# Reshaping a helical minibinder against RusA

A tyrosine sits among threonines and an isoleucine on the strands of RusA, a crossover junction endodeoxyribonuclease from Kushneria konosiri, with glutamates and arginines nearby. This surface is the target of an 84-residue, three-helix minibinder.

Target sequence: MEAPAREGGPMITLSMPYPPSTNRLWRSARTNGKTKVLSSDEAKRFYSHAAVAIAEQGARGRKLAGPIEMTVTLYPRNRAKFDIDNRLKSLLDAFTKSAVWIDDSQVQRITVERAEEIVKEGRCIVTISTIGERS

Starting binder sequence: QTNAEQILEAWEAVSKELLEEAKTLEEARRVYRSGRRHAGRTFEAAARNAPPEWKEYYEKKKQEYFERVLKRLEEREKELRAAQ

The two are predicted to dock like this:
């Protein structure tokens, strides 16, 4: 079957670096005698690598509009136990920062799966679909 | 490059990496079944969300991916048998 001729299509799929868990996005530091909460080095590295990956795969600036469904498959970097949903915030933020969509409030459904396989450094495969209506 | 081709490339890259790391026939087959399941769900989500003319297209691309990754498994099985 030949591809429909419509540009952009309803979906994009990205190979992404492994998103840090929510509890590893921040660190404490003391500045002027006060404790401040800052981005961790792990978070900074992830957002930098994510921006590059999104751009290299042609997804930066797509500004997908309307309701979105996202599917995430996580290939962990080790066998350590983790909550499967703890990595979504950094991933959503990365897509917003690169203007893959307009705002993460567009996301209506998320499916997250943990793969049994271990990948060096970890990885995730993300599919972003616009939830279309067609009469 | 179409959206379906991007899906194929992303999943094929992971499949190739994991199959190359498999050391036994059983491990290779497990990697194949797992990857096929994960990738299949993404094509199913695409078809679910798509306008009618895209639904058959994504189903065809899913079957195309399954055929490609099966061939890759078969090639890896030959390599592992030859090394045994």
């Amino acid at each position: 079957m030949e591809a429909p001729a419509r540009e952009g299509g309803p979906m994009i799929t990205l190979s992404m670096p492994y998103p840090p868990s929510t509890n590893r996005l921040w660190r404490s530091a003391r500045t002027n005698g006060k404790t401040k909460v800052l981005s961790s080095d792990e978070a900074k590295r992830f957002y930098s690598h994510a921006a590059v990956a999104i751009a290299e795969q042609g997804a930066r600036g797509r500004k997908l509009a309307g309701p979105i469904e996202m599917t995430v498959t996580l290939y962990p970097r080790n066998r350590a136990k983790f909550d499967i949903d703890n990595r979504l915030k950094s991933l959503l933020d990365a897509f917003t920062k690169s203007a893959v969509w307009i705002d993460d409030s567009q996301v209506q459904r998320i499916t997250v799966e943990r793969a049994e396989e271990i990948v060096k450094e970890g990885r995730c495969i993300v599919t972003i679909s616009t939830i279309g209506e067609r009469s | 490059q179409t959206n379906a081709e991007q899906i194929l490339e992303a999943w094929e890259a992971v499949s190739k990496e994991l199959l190359e790391e498999a050391k036994t026939l059983e491990e290779a087959r497990r990697v194949y079944r797992s990857g096929r399941r994960h990738a299949g769900r993404t094509f199913e989500a695409a078809a679910r969300n798509a306008p009618p003319e895209w639904k058959e297209y994504y189903e065809k691309k899913k079957q195309e991916y399954f055929e490609r990754v099966l061939k890759r498994l078969e090639e890896r099985e030959k390599e592992l048998r030859a090394a045994q």

Binder helix 1 lies across the target's tyrosine, Y75, along with T13 and I125. Helix 2 meets target glutamates E69, E113 and E117, while helix 3 rests against the target's N-terminal tail. Each mutant is made from the best design so far, called the template, and compared with it. All structures and effects here come from a structure prediction model, and real binding may differ.

## A45R+E56H

The double mutant A45R+E56H is predicted to weaken binding. In the template, binder A45 on helix 2 grazes target E69 and T71, and E56 on helix 3 rests on target M1. The mutant cannot be placed reliably. Arginine may be too bulky at position 45 despite the nearby glutamate, but either mutation could be responsible.

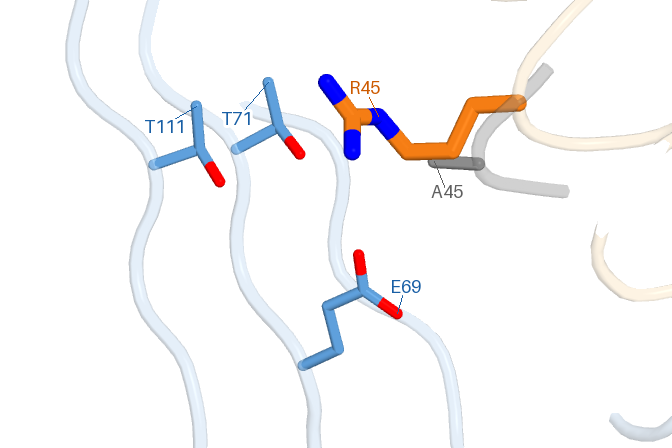
A45R near target E69, T71 and T111, with the old side chain gray, the new one orange and target residues blue. Dashes in these pictures mark polar contacts in a single prediction; the description keeps to bonds found in a majority of the models.

## E17R+L18I

Changing helix 1 with E17R+L18I is also predicted to weaken binding. Binder E17 forms a salt bridge with target R123, while L18 lies against target Y75 and E117. No dependable complex emerges for the mutant. Charge reversal and isoleucine's branching close to the backbone are both plausible costs.

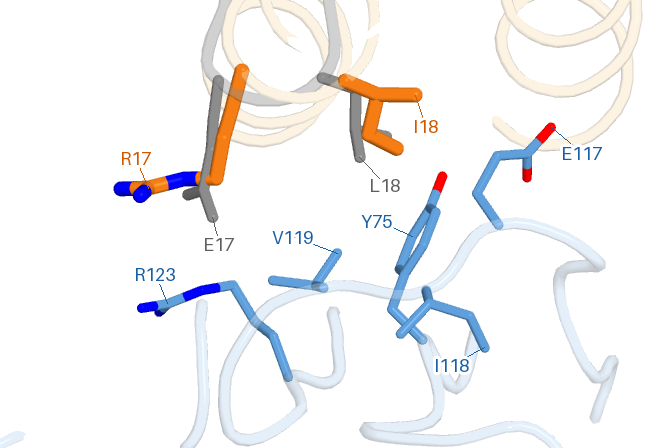
E17R+L18I beside target Y75, E117, V119 and R123.

## E17R

On its own, E17R is predicted to weaken binding, so the charge reversal is costly even without L18I. The binder's placement is again uncertain. Most likely, attraction to target R123 gives way to repulsion between two arginines.

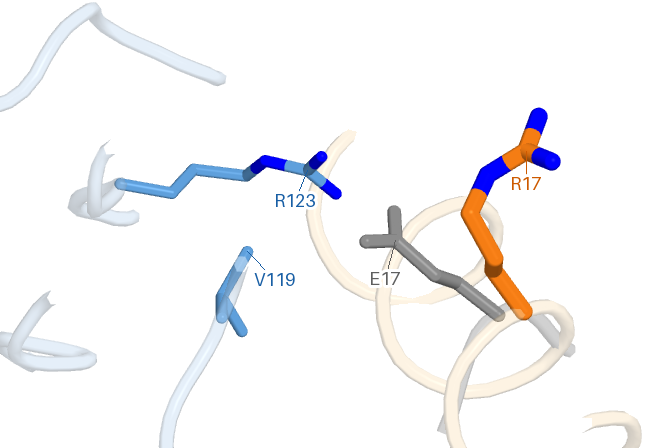
E17R laid onto the template's pose, near target V119 and R123.

## V14Y+R30N

V14Y+R30N is predicted to weaken binding greatly. Binder V14 nestles against target Y75 and I125, whereas R30 on helix 2 only skims target E116 and E117. Crowding by a large tyrosine in valine's place seems the likelier cause, although the mutant has no trustworthy pose and neither mutation is tested alone.

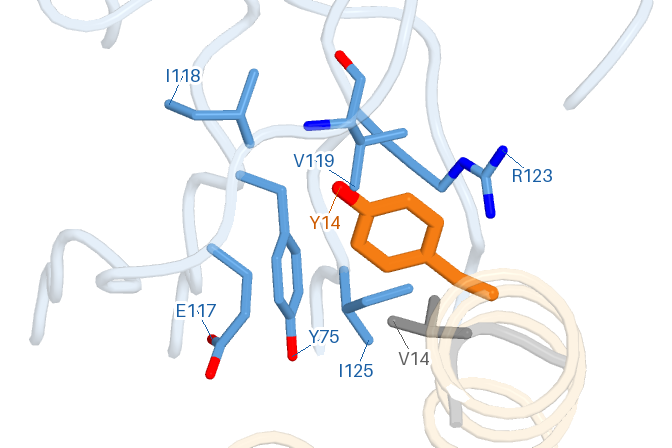
V14Y overlaid on the template's pose, among target Y75, E117, R123 and I125.

## E17Q+V31I

Predicted binding is essentially unchanged by E17Q+V31I, and the template stays. Binder Q17 replaces the salt bridge to target R123 with a hydrogen bond, while position 31 remains at the fringe of target E117. Taken with E17R, this suggests that R123 accepts an acidic or neutral polar partner more readily than a positive one.

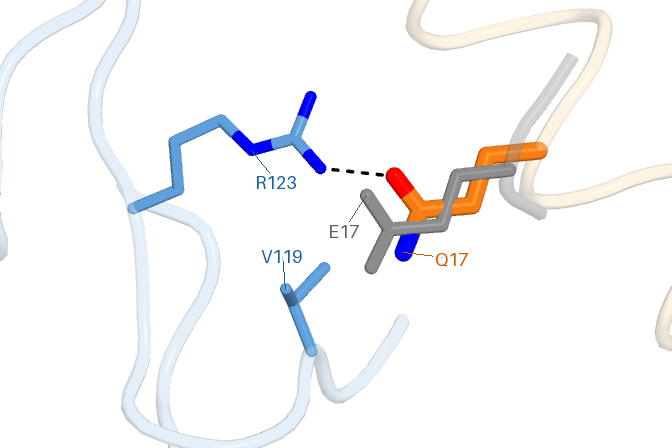
E17Q next to target V119 and R123.

## Y58F+K60L

Y58F+K60L leaves predicted binding about the same and is not kept. On helix 3, binder F58 retains the contact with target P10 and adds M11, and L60 touches target M1 as the lysine does. Neither the hydroxyl nor the positive charge appears essential for these nonpolar contacts.

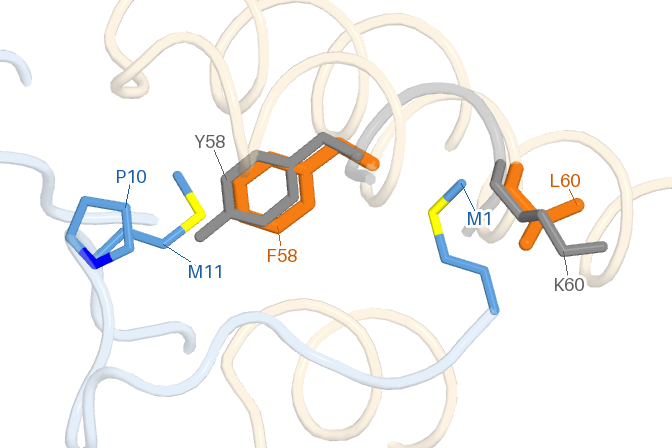
Y58F+K60L with target M1, P10 and M11.

## H38S+T42A

A large weakening of binding is predicted for H38S+T42A. Binder H38 on helix 2 fits against target T73, E113 and A115 and hydrogen bonds to E113. One turn along, binder T42 meets target T127. Shortening both side chains probably removes support from this helix, and the model finds no convincing arrangement for the mutant.

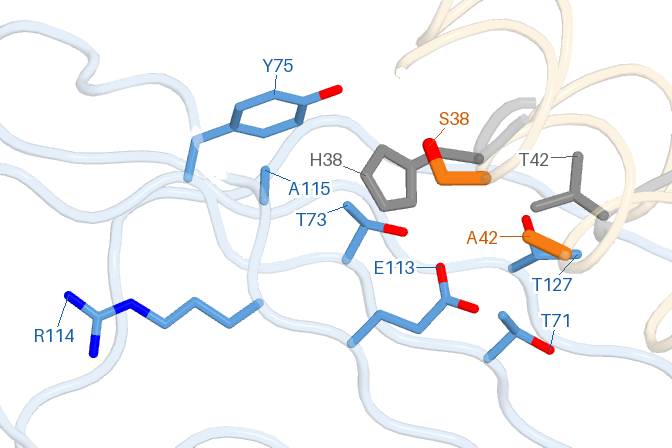
H38S+T42A laid onto the template's pose, facing target T73, E113, A115 and T127.

## Q6R

Q6R is predicted to strengthen binding, and this mutant becomes the template. Direct contacts do little to explain why: binder Q6 on helix 1 only brushes target I12, T13 and Q57, and the arginine only brushes target M11. Nearby, binder N3 trades its hydrogen bond to the target's M11 backbone for hydrogen bonding and packing with target E7, so the benefit may be indirect.

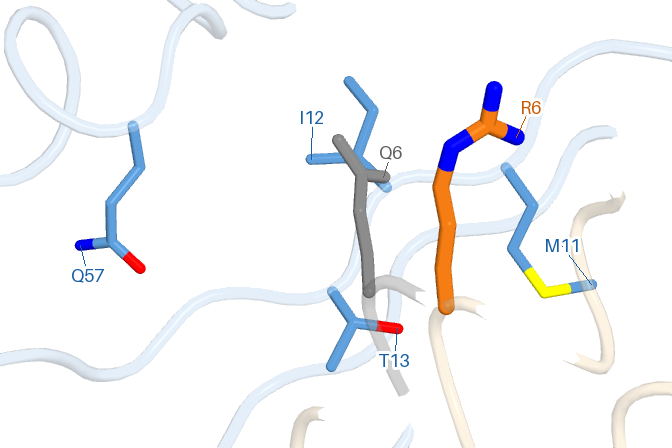
Q6R near target M11, I12, T13 and Q57.

## A10I+W11F

Together, A10I+W11F are predicted to strengthen binding greatly, and both join Q6R in the template. Where binder A10 hardly reaches target T13, I10 spreads across T13, L14, S15 and I125. Binder F11 keeps target I125 but gives up the tryptophan's contacts with T73 and Y75.

Along the same helix, binder N3 leaves target E7 to hydrogen bond with the side chain and backbone of T13, and binder R6 gains a hydrogen bond to target Q57. Shifting bulk from position 11 to position 10 may seat helix 1 better on the strands, though the credit belongs to the pair.

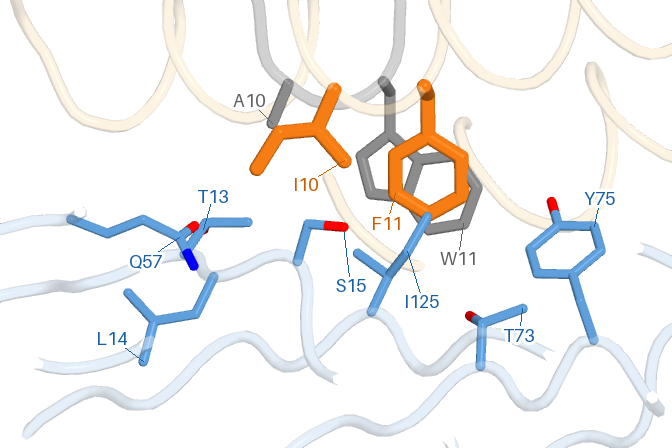
A10I+W11F against target T13, L14, S15, T73, Y75 and I125.

## S34H+N49F

S34H+N49F is predicted to strengthen binding, and both mutations are carried forward. Binder H34 preserves the serine's hydrogen bond to target E117 and adds packing against E116 and E117. In the loop after helix 2, binder N49 hydrogen bonds to target E69 and S129, whereas F49 lies against E69 and I131.

Binder A45 also settles onto target T71, and binder R6 bonds to the target's T13 backbone. The two rings plausibly bury more surface, but their separate contributions are unknown.

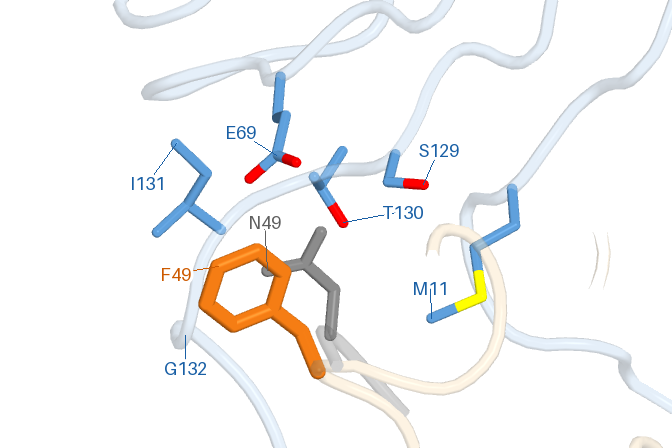
N49F beside target E69, S129 and I131.

## R37S

The single mutation R37S is predicted to weaken binding sharply. Neither side chain at this helix 2 position contacts the target steadily, so local contacts offer no explanation. Several contacts shift elsewhere, including the loss of binder R41's packing against target E113. The arginine might stabilize the helix or complement the acidic surface from a distance.

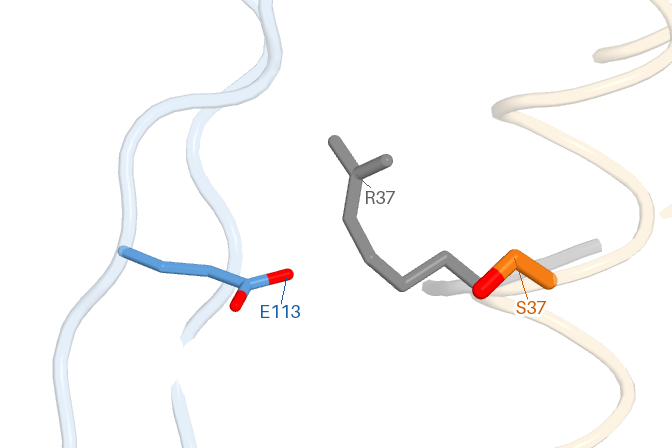
R37S shown with target E113.

## N3A+E21R

With N3A+E21R, binding is predicted to weaken greatly. Binder N3 touches target M11 and I12 and hydrogen bonds to T13, while binder E21 scarcely meets target I118. Alanine cannot make side-chain hydrogen bonds, which points toward N3A, but the mutant's placement is unresolved and E21R may contribute.

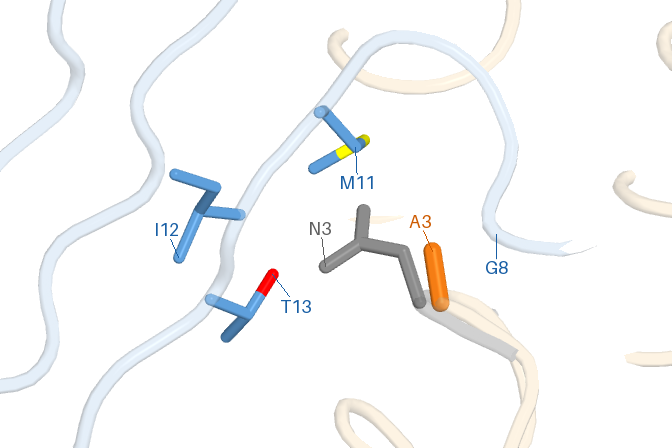
N3A near target G8, M11, I12 and T13.

## R48Y

R48Y is predicted to weaken binding severely. Binder R48, at the end of helix 2, forms a salt bridge with target E69 while sitting close to the positive target R109. With tyrosine there, the binder has no reliable pose. The salt bridge is apparently worth more than relief from the neighboring like charge.

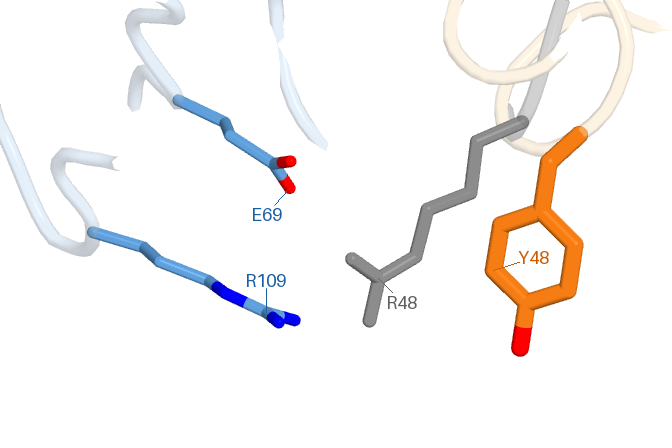
R48Y superimposed on the template's pose, with target E69 and R109.

## T2Y+E53Y

Much weaker binding is predicted for T2Y+E53Y. Binder T2 makes only glancing contact with target A3, whereas Y2 covers target A3, P4 and A5 and bonds to the P4 backbone. Binder Y53 keeps target P4 and adds M1.

Meanwhile, binder R6 loses its bond to the target's T13 backbone, and binder Y57 loses target M1. Extra contact with a probably flexible tail may be poor compensation.

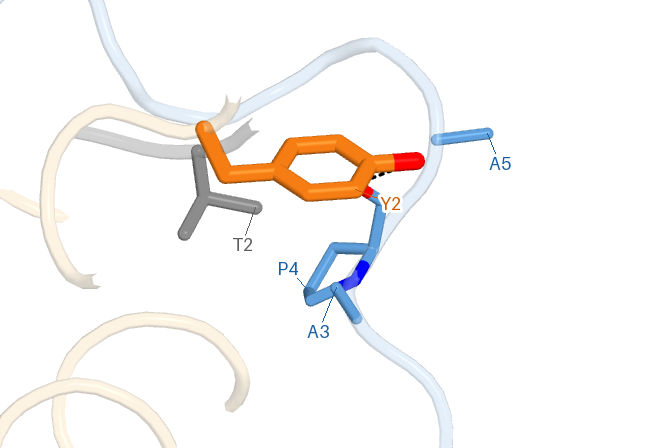
T2Y alongside target A3, P4 and A5.

## H38Q

H38Q is predicted to weaken binding greatly. Binder Q38 still hydrogen bonds to target E113, but the ring's packing against T73, E113 and A115 disappears, as does binder A45's contact with target T71. The hydrogen bond alone seems insufficient at this position.

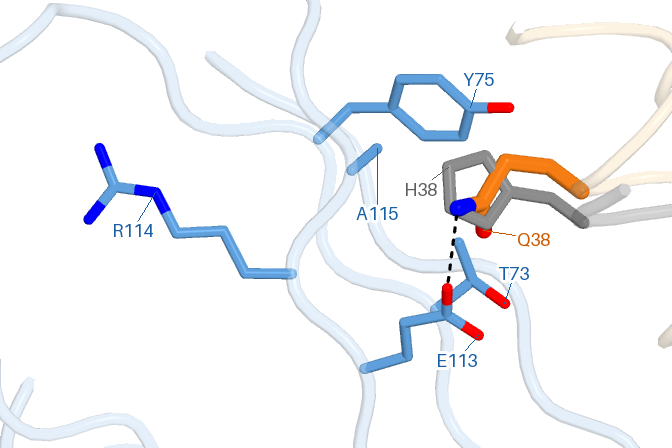
H38Q facing target T73, Y75, E113 and A115.

## R6N+H34K

The combination R6N+H34K is predicted to weaken binding by a wide margin. Binder N6 still reaches target T13 and Q57, and K34 exchanges the histidine's packing and hydrogen bond for salt bridges with target E116 and E117.

Among other shifts, binder N3 loses its bond to the side chain of target T13, and binder H38 loses its bond to target E113. These losses may outweigh the new charge pairs, though neither mutation can be singled out.

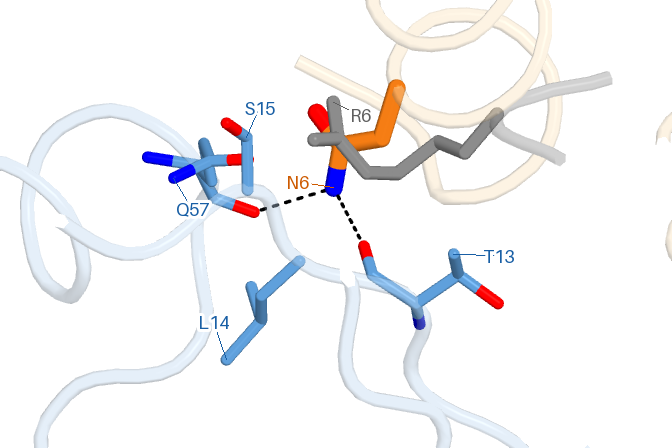
R6N near target T13, L14, S15 and Q57.

## H38L

H38L is predicted to weaken binding, though less than H38Q does. Binder L38 keeps the packing against target T73, E113 and A115 and adds Y75, but cannot hydrogen bond to E113. Glutamine thus retains the bond, and leucine the packing. Histidine probably does best because it supplies both, which also fits the result for H38S+T42A.

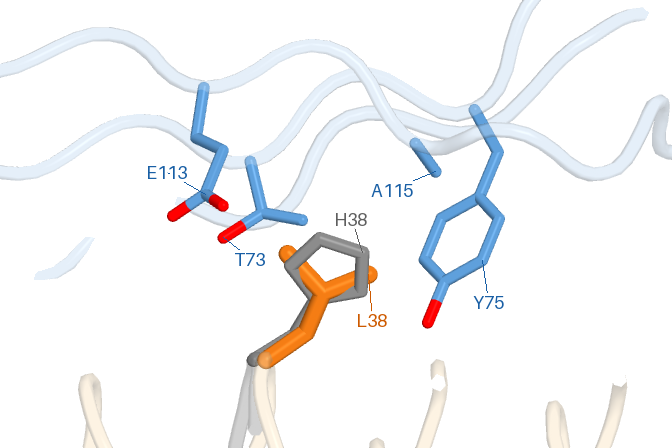
H38L among target T73, Y75, E113 and A115.

## F11Y+F49H

F11Y+F49H is predicted to weaken binding greatly. Binder Y11 contacts target I125 just as phenylalanine does, while H49 swaps packing against target E69 and I131 for a hydrogen bond to E69. Both mutations add polarity beside a target isoleucine, so the cost could be a poorly accommodated hydroxyl, lost packing, or both.

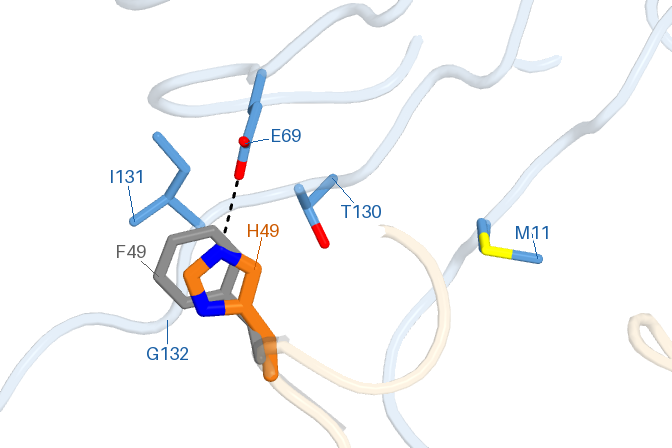
F49H beside target M11, E69 and I131.

## Q6R+A10I+W11F+S34H+N49F

The best design carries these five mutations. It is predicted to bind far more strongly than the starting binder, and its interface is modelled with confidence.

Final binder sequence: QTNAERILEIFEAVSKELLEEAKTLEEARRVYRHGRRHAGRTFEAAARFAPPEWKEYYEKKKQEYFERVLKRLEEREKELRAAQ

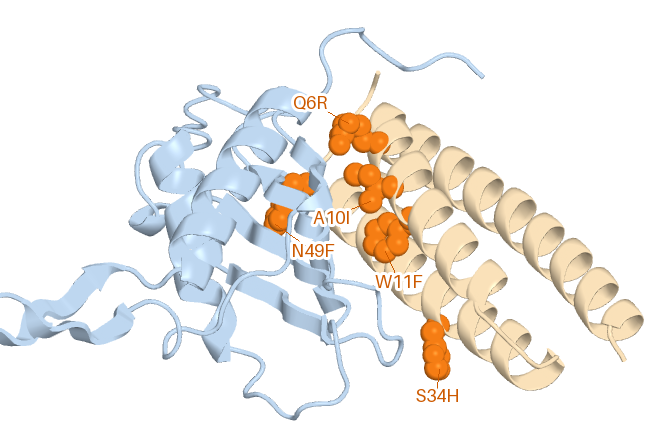
The whole final complex, with the target pale blue, the binder pale orange and side chains that differ from the start as orange spheres.

## What RusA wants from a binder

On helix 1, the predictions favor moderately sized hydrophobic side chains. Binder I10, F11, V14 and L18 cover the surface around target T13, Y75 and I125. Polar residues flank them: binder N3 and R6 hydrogen bond to target T13, and position 17 offers target R123 an acidic or neutral polar partner.

Along helix 2, they favor side chains that combine packing with polar bonds to the target's glutamates. Binder H34 meets target E117, and binder H38 and R41 meet target E113. Binder R48 pairs with target E69, followed by the nonpolar ring of F49 against target I131. Binder R37 is worth keeping despite its lack of steady contact. The evidence is clearest at positions 6, 17, 37, 38 and 48, where mutations are tested singly.

The predictions disfavor a positive charge facing target R123, loss of the salt bridge to target E69, and a residue at binder position 38 that only packs or only hydrogen bonds. Paired mutations also caution against large side chains at binder positions 14 and 45 and added polarity at 11 and 49. Extra contacts with the target's N-terminal tail bring no predicted benefit in the helix 3 mutants, so the fit of helices 1 and 2 against the strands and adjoining loops comes first.